# A nanobody against a DUF952 protein from Spirosomataceae

The binder covers a surface made of a short helix near the target's N-terminus, the loop that follows it, and the C-terminal strand. The target is a DUF952 domain-containing protein from Spirosomataceae, possibly just one domain of it, and the binder is a nanobody. All structures and outcomes here are computed, and none has been checked by experiment.

Target sequence: MATIYHITTKDWWATFENLDYYESPTFNEETFIHLSTTEQVSGVLERYYAGQTNLLKLHVDTEKLSAALKYEQATNNEYFPHLYGRLNKSAVLVVEFI

Starting nanobody: DVQLVESGGGLVQAGGSLRLSCAASGFTLSDYSVYWGRQAPGKGREWVSGIIRHTGILAYASSVKGRFTISRDNAKNTLYLQMNNLKPEDTALYYCVKAKNPDFGFNFDFDAGYYWGQGTQVTVSS

Numbering runs sequentially along each chain, without an antibody scheme. At the start, the binder's L58, Y60 and S62 form backbone hydrogen bonds with target V95 and F97. Its CDR2 loop touches target N18, K89, V92 and V94, while CDR3 reaches K10, E17, L56 and F97. Every substitution is in the binder, and each mutant is compared with the reference, the best design up to that point.

## CDR2 and CDR3 around target W13 and N18

The first mutant combines I to F at position 52, in CDR2, with N to G at position 107, in CDR3. I52 only grazes target E17, and N107 has no stable contact. The result is a large predicted gain, and this mutant becomes the reference. F52 packs against target W13 and V95, while G107 brushes target K10. Binder S33 and R53 also gain hydrogen bonds to target E17 and N18, respectively. The ring plausibly fills a hydrophobic space between helix and strand, though this pair alone cannot assign the credit.

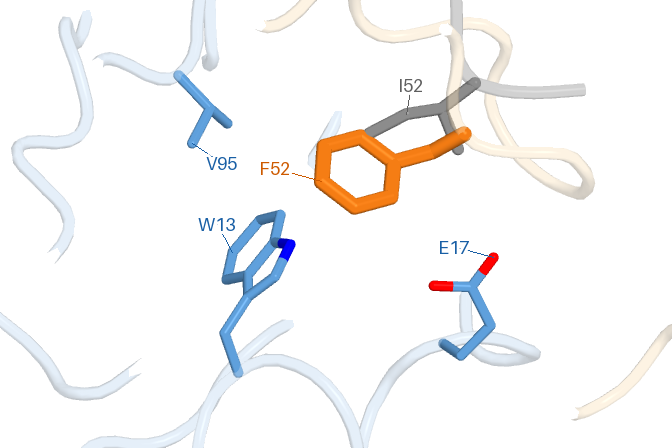
I to F at position 52 beside target W13, E17 and V95, with the old side chain gray, the new one orange and target residues blue. Here and below, any dashes link polar atoms that lie close in one sampled model; only those that persist from model to model count as bonds in the text.

Next, F to T at position 52 replaces the ring on target W13 and V95, and T to V at position 55 alters a residue resting on target K89. Binding is predicted to weaken sharply, and no reliable pose emerges. Losing the aromatic packing is a likely cause, but the valine may contribute.

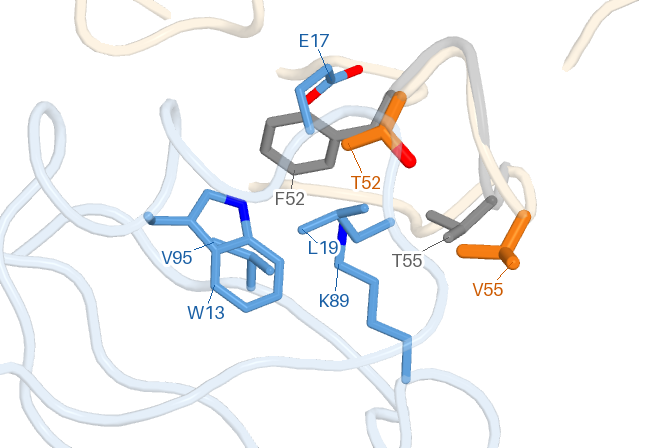
F to T at position 52 and T to V at position 55, with target W13, E17, L19, K89 and V95.

T to R at position 55 changes the residue against target K89 on its own. This mutant is predicted to bind far worse and cannot be placed with confidence. A long, positive side chain may be crowded here or repelled by the lysine.

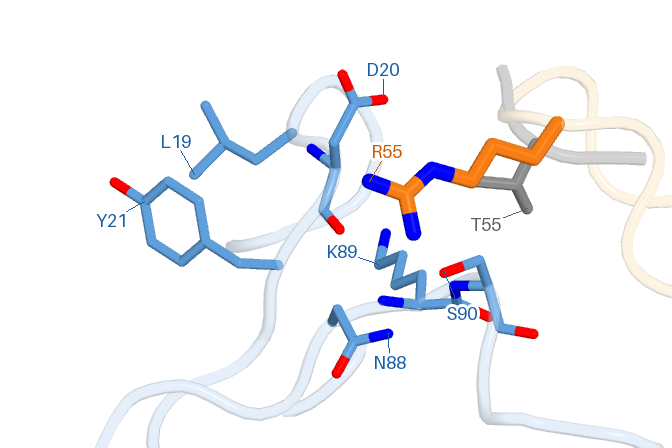
T to R at position 55, laid onto the reference pose near target D20, N88 and K89.

In CDR2, R to H at position 53 replaces a residue that hydrogen-bonds to target N18. The predicted loss is large. H53 makes no lasting contact and the binder shifts, suggesting that arginine's reach helps hold it against the target loop.

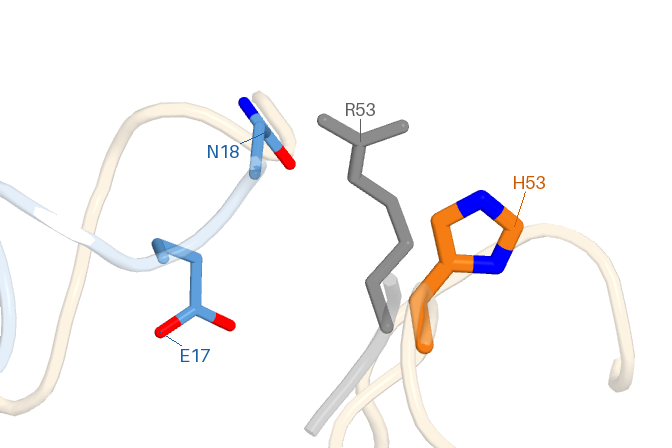
R to H at position 53, with target E17 and N18.

Two CDR3 substitutions follow, D to M at position 103 and G to A at position 105. D103 hydrogen-bonds to target N18, and G105 lightly touches target E17. Together they are predicted to weaken binding. M103 packs on N18 and A105 on E17, so nonpolar contact may be a poor trade for a hydrogen bond on this polar patch.

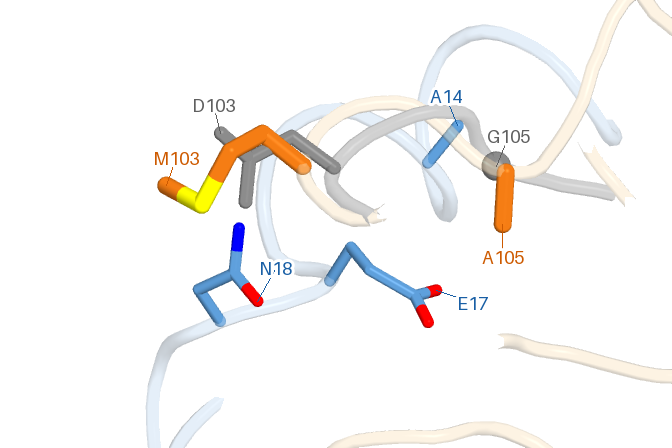
D to M at position 103 and G to A at position 105, with target A14, E17 and N18.

F to L at position 52 puts an aliphatic side chain where the ring meets target W13 and V95. The mutant is predicted to bind worse. L52 keeps W13 but loses V95, which suggests that hydrophobicity is not enough and the side chain must span both.

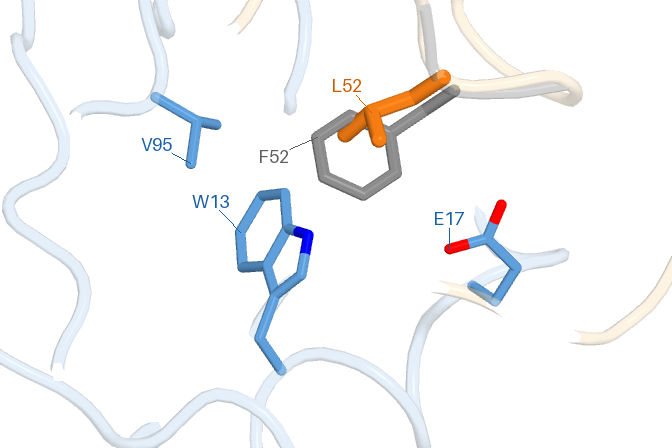
F to L at position 52, with target W13, E17 and V95.

## The helix face and the edge of the strand

G to N at position 107 restores the starting residue where glycine brushes target K10. It comes with A to G at position 112, a CDR3 site with no steady target contact. Predicted binding is essentially unchanged, and the reference stays. N107 skims target D11 and A14, and G112 remains out of contact. Unless the two effects cancel, the first mutant owes its gain mainly to F52.

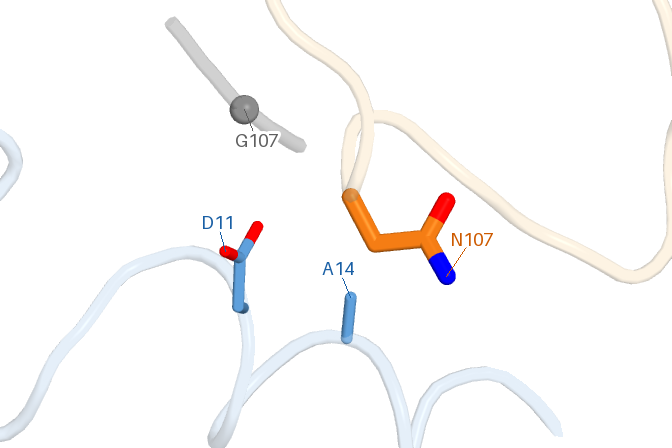
G to N at position 107 near target D11 and A14, with the reference laid onto the mutant's pose.

Another mutant pairs H to K at position 54 with F to D at position 106. The binder's H54 packs on target N18 and L19 and hydrogen-bonds to D20, while its F106 lies on target F97. A large predicted loss follows, with no dependable pose. A carboxylate should suit the F97 ring poorly, and lysine may not reproduce histidine's fit, so either could be responsible.

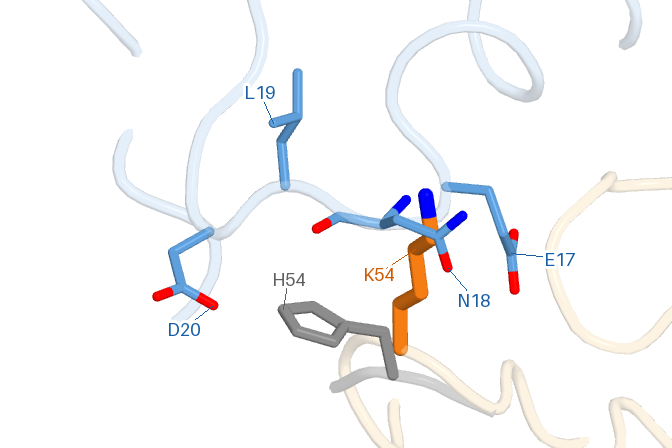
H to K at position 54, laid onto the reference pose beside target E17, N18, L19 and D20.

D to N at position 103 comes with F to A at position 108, both in CDR3. D103 hydrogen-bonds to target N18, and F108 has no persistent contact in this reference. The pair is predicted to strengthen binding and is carried forward. N103 keeps the bond to N18, and the backbone of A108 forms one with target D11. Shedding a charge near the acidic target loop may help, as may removing a ring that could keep the backbone away from the helix.

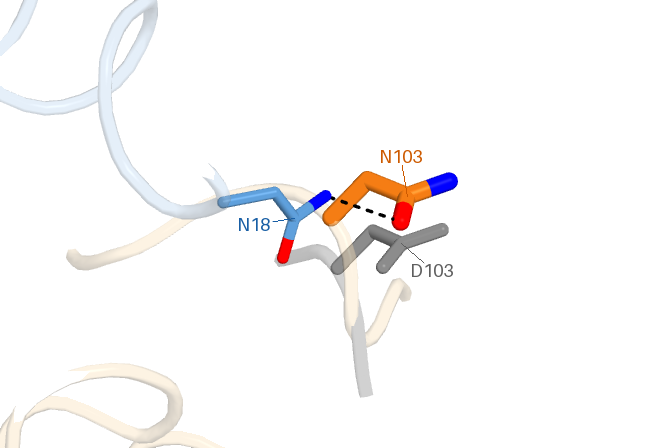
D to N at position 103, with target N18.

F to W at position 52 enlarges the ring on target W13 and V95, while G to Q at position 105 adds a side chain where glycine grazes target A14 and E17. The combination is predicted to bind much worse, and its placement is uncertain. Both add bulk close to the helix, so crowding at either site is plausible.

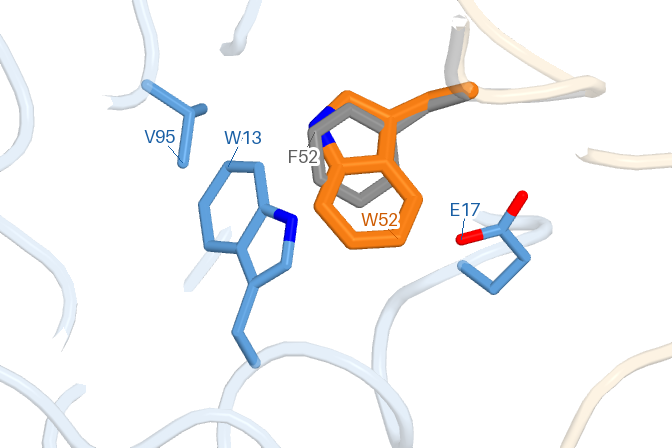
F to W at position 52, with target W13, E17 and V95.

G to K at position 50, a CDR2 site without steady target contact, accompanies F to Y at position 106, which now packs on target K10 and F97. The pair is predicted to weaken binding greatly and yields no trustworthy pose. The lysine may lack room, or the hydroxyl may fit badly against the target.

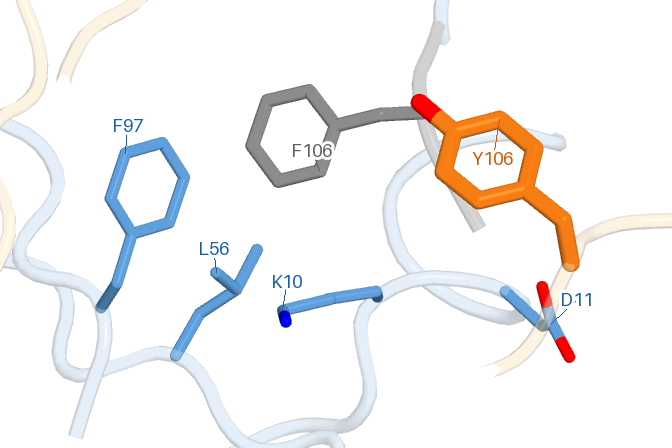
F to Y at position 106, laid onto the reference pose among target K10, D11, L56 and F97.

L to Y at position 58 is combined with A to H at position 108. Both old residues bind through their backbones, L58 to target V95 and A108 to target D11. The outcome is a large predicted loss, and the complex is not confidently modelled. Larger side chains might disturb either hydrogen bond, but the two effects cannot be separated.

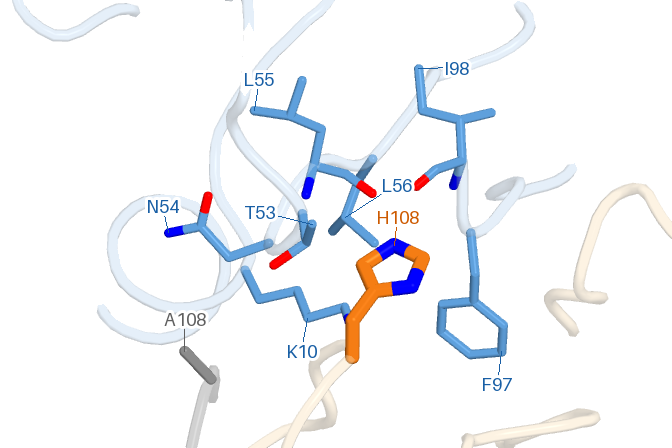
A to H at position 108, laid onto the reference pose near target K10, N54, L56 and F97.

F to I at position 106 changes only the side chain against target K10 and F97. This mutant is predicted to bind better and becomes the reference. I106 keeps both contacts, while binder F52 gains packing on target E17 and binder A108 on target N54. A more compact hydrophobic residue may let its neighbors settle closer.

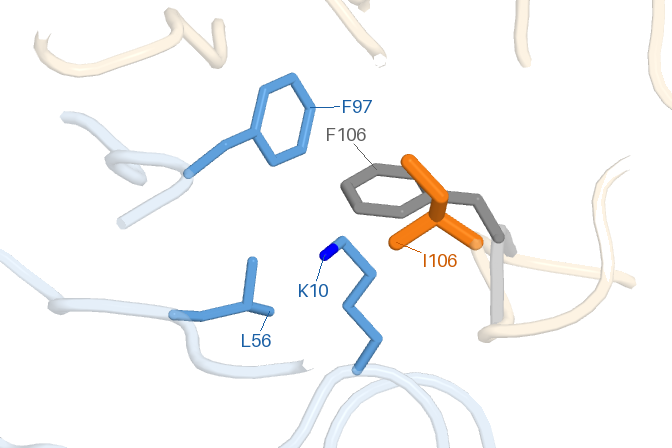
F to I at position 106, with target K10, L56 and F97.

## The polar rim at target D11, E17 and N18

R to H at position 53 is tried in this background, where R53 hydrogen-bonds to target N18 and, through its backbone, to E17. The substitution is predicted to weaken binding. H53 only skims those residues, and binder I106 and A108 lose their packing on target K10 and N54, respectively. As before, histidine seems unable to reproduce arginine's hydrogen bonding.

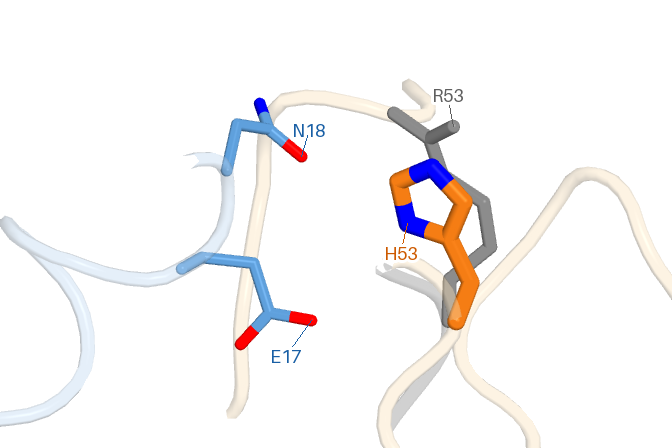
R to H at position 53, beside target E17 and N18.

S to G at position 33, in CDR1, is paired with A to V at position 108. S33 hydrogen-bonds to target E17, while A108 bonds to target D11 and packs on target N54. The result is a predicted loss. G33 makes no stable contact, and V108 keeps N54 but loses D11. Either missing hydrogen bond could account for it.

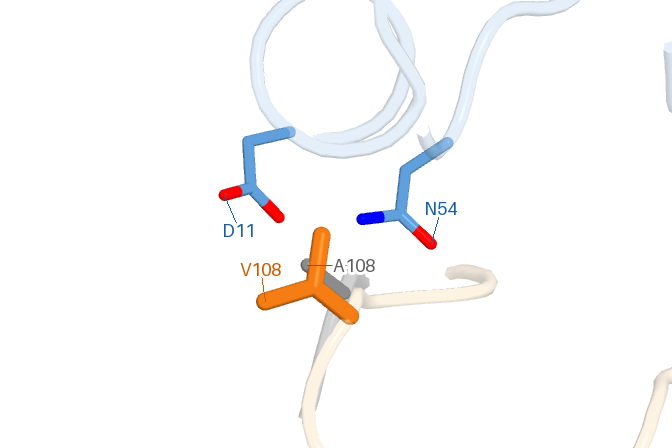
A to V at position 108, with target D11 and N54.

N to D at position 103 returns a charge to the residue that hydrogen-bonds to and packs on target N18. The mutant is predicted to bind worse. D103 retains the hydrogen bond but not the packing, and binder A108 loses contact with target N54. This single substitution supports the neutral amide, perhaps because target E17 and D20 make the loop unwelcoming to another acid.

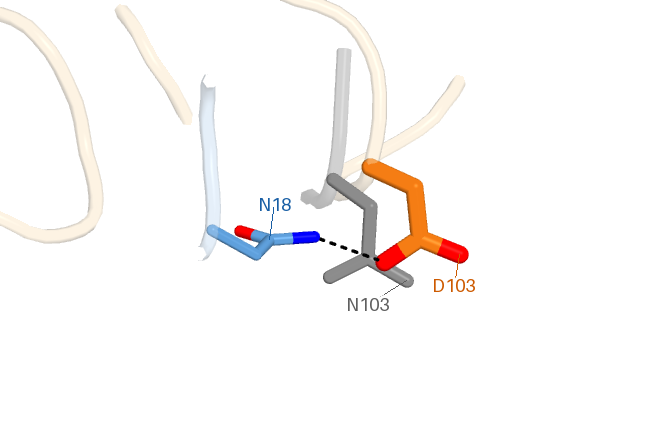
N to D at position 103, with target N18.

## What the predictions favor

The best design carries F52, N103, I106, G107 and A108. It has a confidently modelled interface and is predicted to bind far better than the starting nanobody.

Final nanobody: DVQLVESGGGLVQAGGSLRLSCAASGFTLSDYSVYWGRQAPGKGREWVSGIFRHTGILAYASSVKGRFTISRDNAKNTLYLQMNNLKPEDTALYYCVKAKNPNFGIGADFDAGYYWGQGTQVTVSS

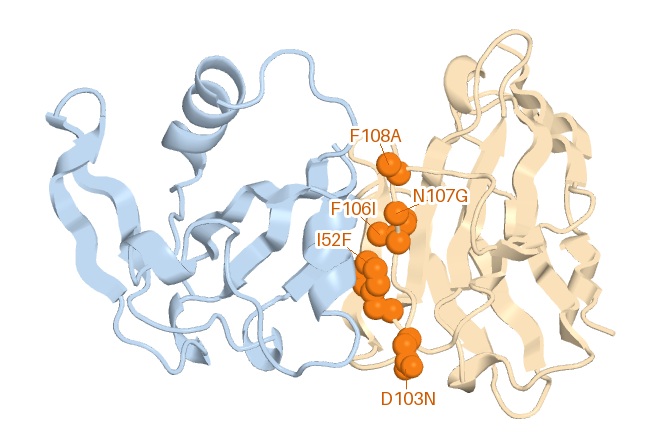
The final complex, with the target pale blue, the binder pale orange and side chains that differ from the start as orange spheres.

The favored binder retains the backbone pairing of its L58, Y60 and S62 with target V95 and F97. Beside that strand, the predictions prefer phenylalanine at binder position 52, bridging target W13 and V95, and a compact hydrophobic isoleucine at 106, against target K10 and F97.

Along the target loop from E17 to D20, they favor hydrogen-bonding partners on the binder: arginine at 53 and neutral asparagine at 103, with S33 and H54 supported less directly. Alanine at binder position 108 accompanies a backbone bond to target D11, while position 107 appears tolerant.

The substitutions to avoid on their own evidence are leucine at 52, histidine at 53, arginine at 55 and aspartate at 103. Extra bulk at binder positions 50, 52, 58, 105 and 108, or a polar group at 106, also merits caution, although those predicted losses all come from paired substitutions.